Substitutions in a minibinder against a Spiroplasma rhodanese domain

The target is a rhodanese domain-containing protein from Spiroplasma. Its site centres on a cysteine-bearing loop and the helix that follows, bordered by neighbouring helices and the C-terminal tail.

Target sequence: MYITKEEYSKDPSKYFTLDVRTAIEFKVLPHFDWAINIEMDKFLKNYKSFLDEHNIENKPIVVVCNAGNRSGQTALFLIEKGYDAKTLQGGVYHYTKQKIS

Starting binder, 76 residues: SVKRRLVRQLKSYVRELRRTGDRRRIKRIFRRIVQRFGREAGPAQFTVYILLDDLLDSFDTMTIDAIQAILDDVEQ

In silico complex, binder last:
Amino acid sequence: MYITKEEYSKDPSKYFTLDVRTAIEFKVLPHFDWAINIEMDKFLKNYKSFLDEHNIENKPIVVVCNAGNRSGQTALFLIEKGYDAKTLQGGVYHYTKQKIS
Amino acid sequence: SVKRRLVRQLKSYVRELRRTGDRRRIKRIFRRIVQRFGREAGPAQFTVYILLDDLLDSFDTMTIDAIQAILDDVEQ
């Protein structure tokens, strides 16, 4: 259900990367420039049309958020619907390892 | 609403965080408030709960201004 930072970083372009944080979070926090942002509750309401519009075909989906809480739930939802989906373990935070003093 | 009251409470502690700089104490207070909300909230509040829980797990990576902006948006 999850993908490690080590595996993901080998080639992020192999995946459709979905950032389910709010638009404000995506704007003010570090994020992957190649990720498509849509907040979790909007995505869950209309996931099929959204994914069809982005033409993901058979690409595996990697869902991300700050620490993995929201993206884990989203990935489970997508798996139940038949998609190849994973969450990035530890979210964007673990991947970037930023410190705040 | 329940969400707005919760978020206003959290924002009052953001003001205290700015004043004192005591990030560890404020994080503990946030966690207590969010965990109580999660125990009391019904299914309709799940997306708010899991957003706040995610924020807590990444709390130390964010500036005070970022925390403020995120909570302002959630309050709407």

The central loop runs from target C65 to G68 and leads into N69, R70 and Q73. The binder lays its third helix across this stretch, the following loop near target L29 and Y93, and its fourth helix against target I24, E25, V28 and L29. Every structure and effect described here comes from computation, not measurement. Each mutant is made from the baseline, the best design so far, and compared with it.

The binder bearing D54→A is predicted to stick to the target far worse than the baseline. Binder D54, on helix 3, nestles against target C65, accepts hydrogen bonds from the backbone of N66 through N69, and forms a salt bridge with R70. Backbone amides at the start of a helix make a natural pocket for an anion. Alanine offers them nothing, which probably explains why the mutant cannot be placed reliably.

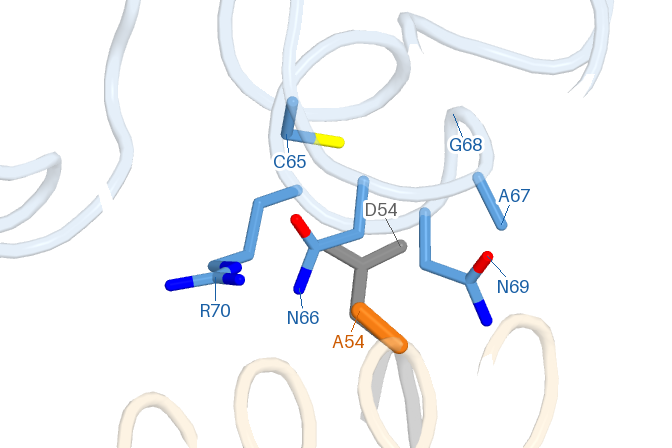
D54→A overlaid on the baseline pose, with the old side chain gray, the new one orange and target residues C65 through R70 blue. Only one of the repeated predictions is pictured each time, with dashes for its possible hydrogen bonds; the discussion ignores those that don't recur across predictions.

The binder with D53→H is a weaker predicted hit than the baseline. Aspartate on helix 3 hydrogen-bonds to target N69, whereas histidine only grazes it. Binder D54 gains a hydrogen bond to that asparagine, but binder S58 stops packing against target N66. The rigid ring may fit poorly here.

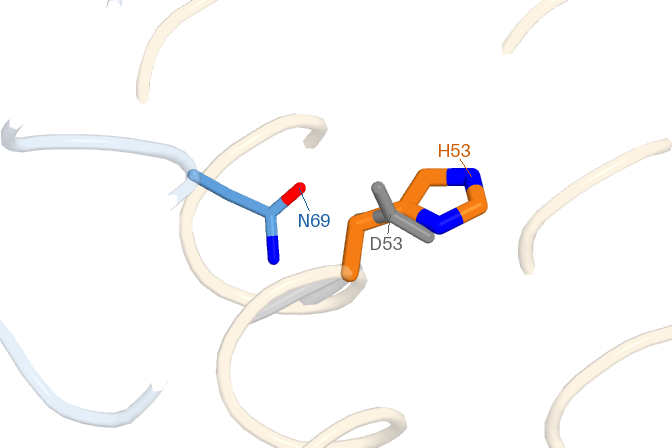
D53→H beside target N69.

According to the prediction, D54→L + D57→P makes the binder far worse at holding the target. No dependable pose emerges. Leucine cannot reproduce the polar network of binder D54, while proline removes the side chain that hydrogen-bonds to target N69 and may distort helix 3. Losing D54 could be enough, so the proline's share is unknown.

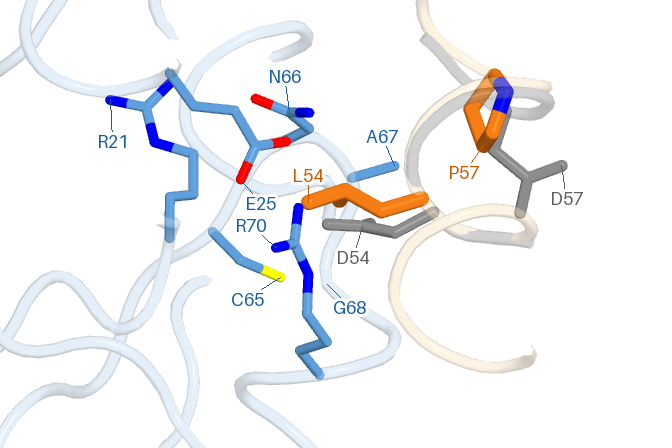
D54→L + D57→P overlaid on the baseline pose, with target R21, E25, C65 through G68 and R70.

With M62→Y, the modelled binder appears to bind the target far less tightly. Methionine in the binder's loop rests on target L29. Tyrosine keeps that contact and adds packing and a hydrogen bond with target N66, so the contacts alone do not explain the loss.

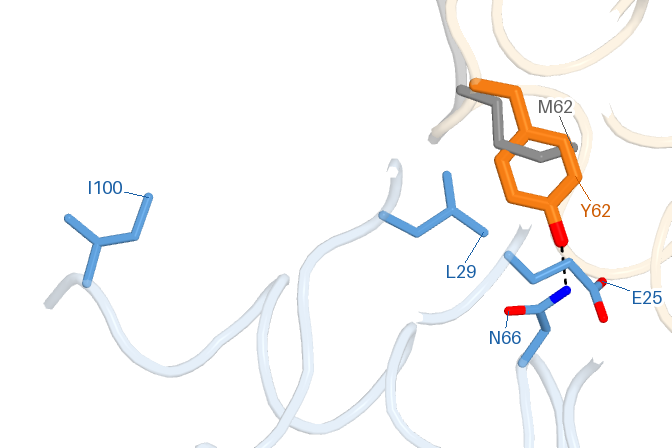
M62→Y among target E25, L29, N66 and I100.

The binder bearing D57→S is expected to stick to the target worse than the baseline. Aspartate near the end of helix 3 hydrogen-bonds to target N69, but serine merely brushes target A67, N69 and Y93. It is probably too short to keep the bond, and new packing between binder T61 and target Q98 does not make up the difference.

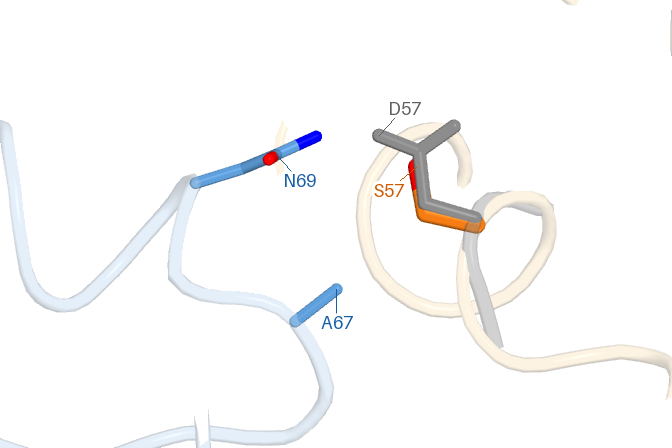
D57→S beside target A67 and N69.

The binder with M62→T comes out as a much weaker predicted hit than the baseline. Threonine scarcely reaches target L29, where methionine packs. Binder F46 and S58 also lose their packing on target Q73 and N66, respectively, and binder D54 loses its bond to the target N69 backbone. Together with the tyrosine result, this suggests the position needs methionine's combination of reach and flexibility.

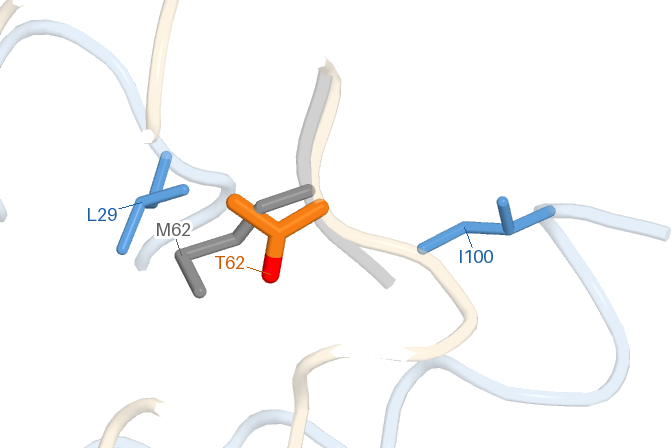
M62→T with target L29 and I100.

According to the prediction, D60→T leaves the binder far worse at holding the target. This loop residue only skims target I100 before the substitution and target Y93 after it, while binder S58 loses its packing on target N66. Such small changes hardly account for so large a drop, and I suspect an effect on loop shape.

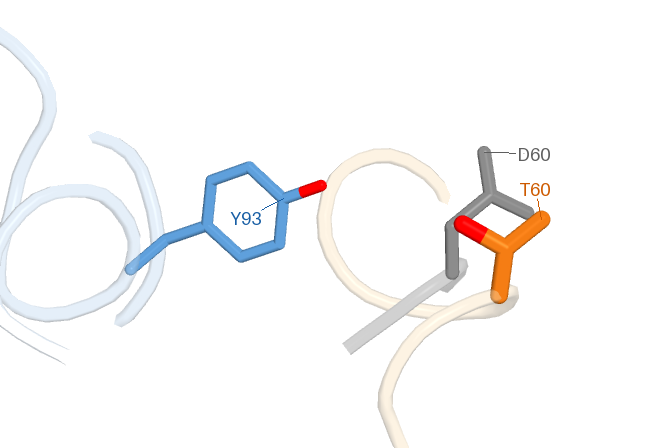
D60→T near target Y93.

With D60→I, the binder is computed to bind far less tightly. The aspartate has only a glancing contact with target I100, yet the isoleucine mutant has no trustworthy placement at all. Threonine and isoleucine both branch at the beta carbon and both remove a charge, so the loop may depend on aspartate's backbone preferences or its carboxylate.

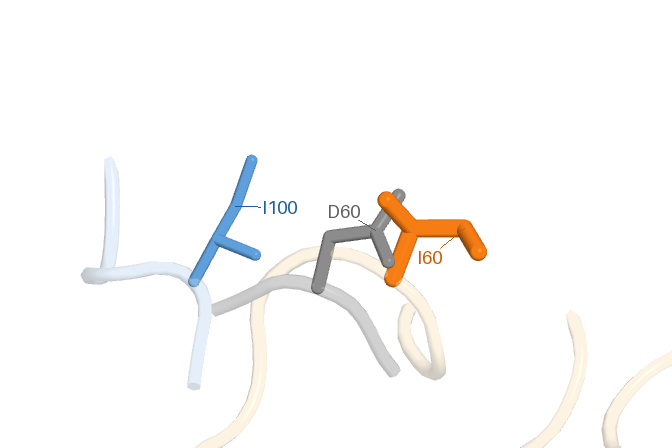
D60→I near target I100.

The binder bearing I50→L + D53→Q is predicted to stick better than the baseline, and takes over from the starting design. On helix 3, leucine keeps isoleucine's contacts with target N69, R70 and Q73 and also reaches M40, as binder T47 now does. Glutamine packs against target N69 where aspartate made a hydrogen bond. Binder D54 gains a bond to target N69 and loses one to the N66 backbone, and binder S58 no longer packs on N66. Better hydrophobic cover of target M40 is a plausible reason for the gain, but neither substitution is tested alone.

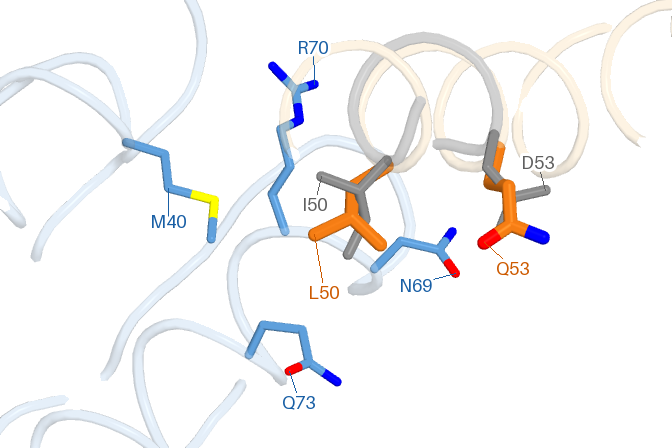
I50→L + D53→Q against target M40, N69, R70 and Q73.

The binder with L6→Y is a stronger predicted hit and becomes the baseline. Position 6 lies on binder helix 1, where neither leucine nor tyrosine makes lasting contact with the target. The contacts give no explanation, although an effect on the binder's own fold is possible.

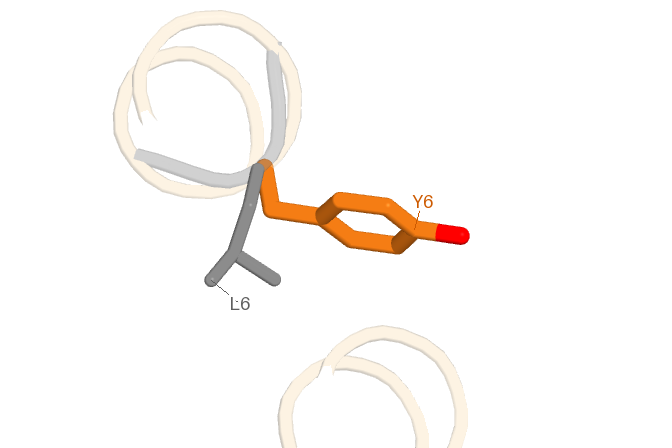
L6→Y, with no target residue close enough to draw.

According to the prediction, T47→Y + S58→R makes the binder much worse at holding the target. In the current baseline, binder T47 packs against target M40 and D41 and hydrogen-bonds to D41, while binder S58 lies against target Y93. The mutant finds no convincing pose. Large side chains at these helix 3 positions may crowd the interface, though either or both could be responsible.

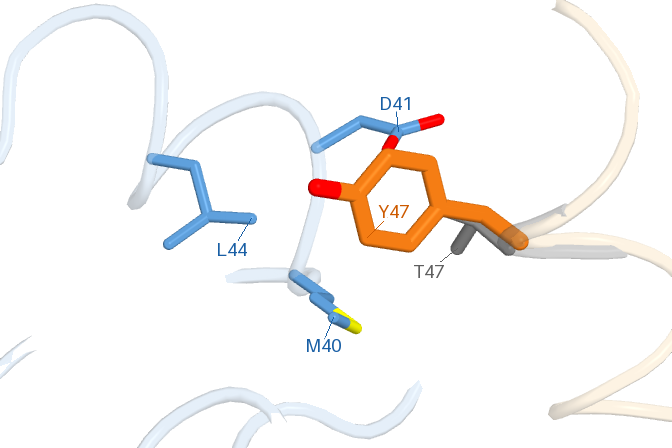
T47→Y overlaid on the baseline pose, with target M40, D41 and L44.

With F46→Q + D73→Y, the modelled binder appears to bind far less tightly. Phenylalanine on helix 3 leans on target Q73, and glutamine keeps no persistent contact. On helix 4, tyrosine retains aspartate's packing on target I24, adds T22 and hydrogen-bonds to E39, while binder A69 also meets I24. Losing the phenylalanine may outweigh these additions, but the tyrosine could be harmful too.

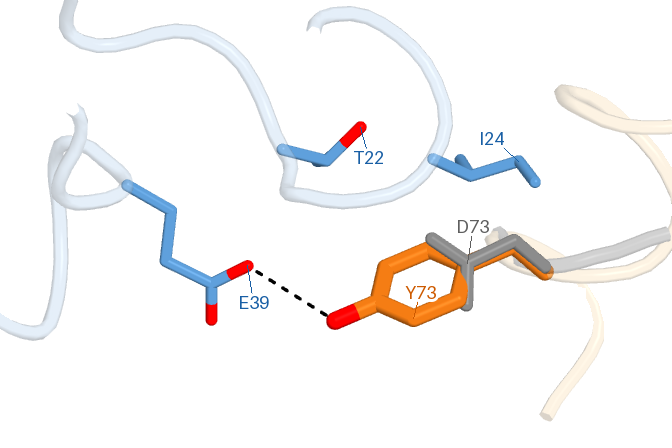
D73→Y with target T22, I24 and E39.

The binder bearing S58→N is expected to stick about as well as the baseline, so serine stays. Asparagine keeps the packing on target Y93 and adds a hydrogen bond to H94, and binder T61 and M62 pick up contacts in the same area. However, binder T61 stops packing on target Y93, and binder D54 loses its bond to the target A67 backbone and its packing on R70. The gains and losses seem to cancel.

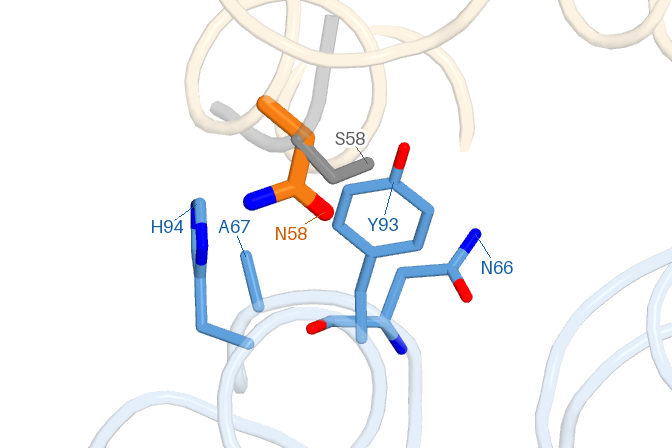
S58→N among target N66, A67, Y93 and H94.

The binder with L56→V is a stronger predicted hit than the baseline, and valine is carried forward. Although it sits on helix 3, neither side chain engages the target consistently, and binder D57 actually loses its packing on target A67. The contacts leave the gain unexplained; perhaps the smaller residue lets the binder's helices settle differently.

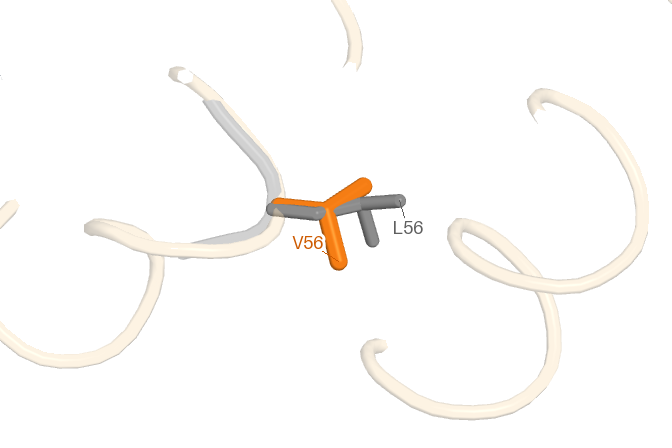
L56→V, with no target residue within drawing range.

According to the prediction, T61→G makes the binder better at holding the target, and it joins the baseline. Threonine in the binder's loop packs against target Y93 and Q98, whereas glycine lies lightly along Y93, Q98, K99 and I100. Binder D54 gains packing on target A67. Glycine's small size and backbone freedom may let the loop accommodate the target's tail while helix 3 seats more closely.

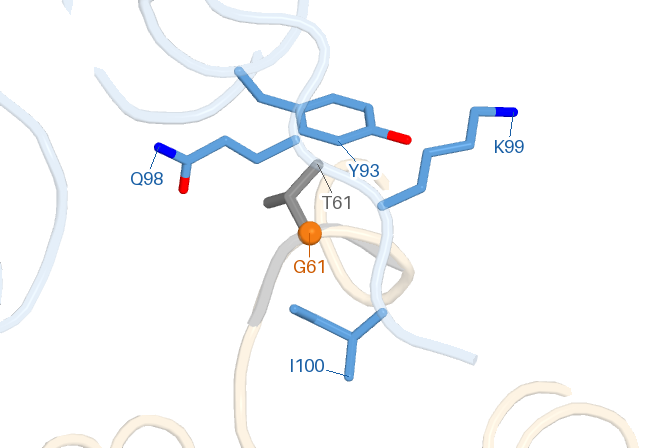
T61→G alongside target Y93, Q98, K99 and I100.

With L51→Q, the modelled binder appears to bind about as tightly, and leucine is retained. Both side chains reach from helix 3 to pack against target E25 and R70. Glutamine adds a hydrogen bond to E25, but binder D54 loses its packing on target R70. This charged patch seems to accept either a nonpolar or a neutral polar neighbour.

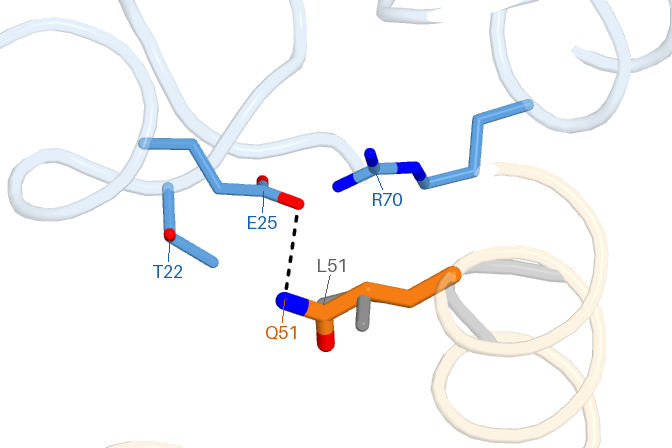
L51→Q with target T22, E25 and R70.

The binder bearing D22→N + R25→A is predicted to stick about as well as the baseline, and the pair is not kept. These binder positions, in the loop before helix 2 and on that helix, have no sustained contact with the target before or after. That fits the lack of effect from removing both charges together.

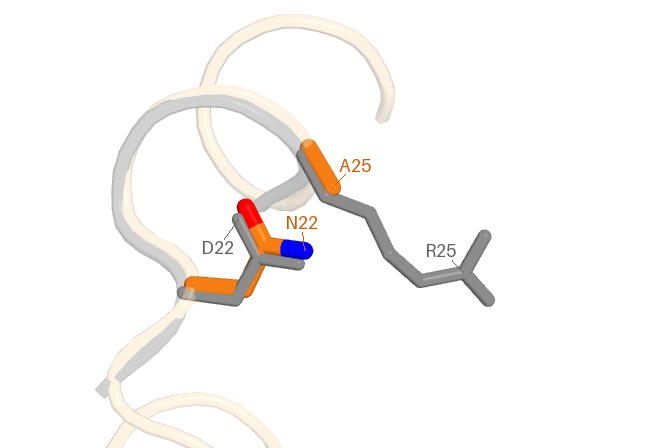
D22→N + R25→A, with no target residue near enough to show.

The binder with I70→K is a far weaker predicted hit than the baseline. Isoleucine on helix 4 sits against target E25, V28 and L29, and the lysine mutant cannot be positioned with any certainty. Although lysine might pair with the glutamate, placing a charge against valine and leucine probably costs much more.

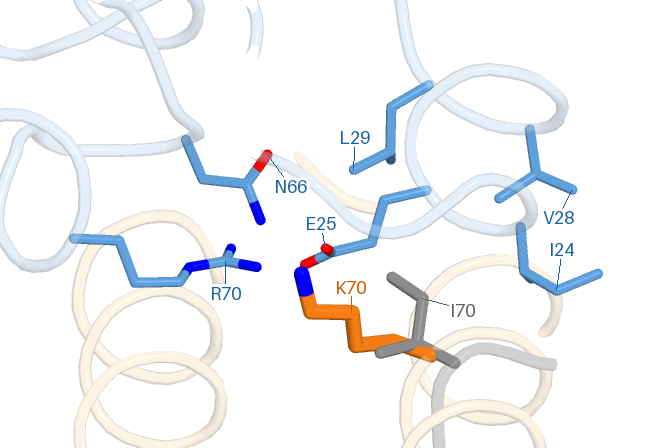
I70→K overlaid on the baseline pose, with target I24, E25, V28, L29, N66 and R70.

The best design of the series carries L6→Y + I50→L + D53→Q + L56→V + T61→G. Its interface is modelled with confidence, and it is predicted to bind far better than the starting binder.

Final sequence: SVKRRYVRQLKSYVRELRRTGDRRRIKRIFRRIVQRFGREAGPAQFTVYLLLQDLVDSFDGMTIDAIQAILDDVEQ

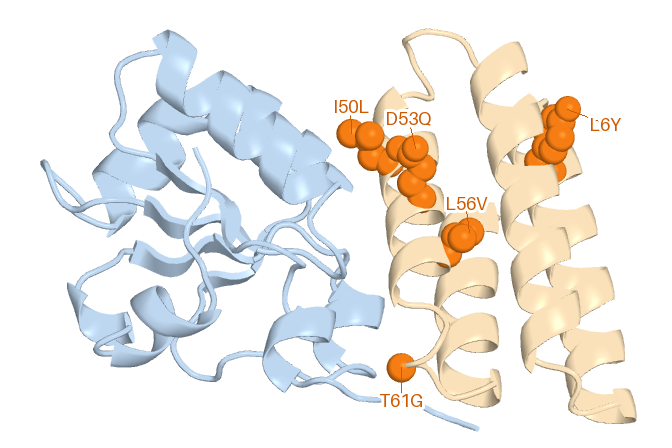
The whole final complex, with the target pale blue, the binder pale orange and side chains that differ from the start as orange spheres.

The predictions favor an aspartate at binder position 54, facing the backbone amides of the target's central loop and paired with target R70. Around it they favor binder D57 hydrogen-bonding to target N69, and the combination of binder L50 and Q53 covering target M40, N69, R70 and Q73. The hydrophobic patch around target L29 is best served by a flexible methionine at binder position 62 and a nonpolar isoleucine at 70. Beside the target's tail, the binder's loop does best with glycine at 61 and aspartate at 60, whose backbone hydrogen-bonds to that of target I100 in the final model. Binder Y6 and V56 are favored without steady contact, and positions 51 and 58 tolerate glutamine and asparagine, respectively.

On the binder, the predictions argue against replacing D54, shortening D57, or introducing histidine at 53, beta-branched residues at 60, tyrosine or threonine at 62, or lysine at 70. They also disfavor enlarging 47 and 58 together, and the pair F46→Q + D73→Y. Extra contacts alone are a poor guide to predicted binding at this site.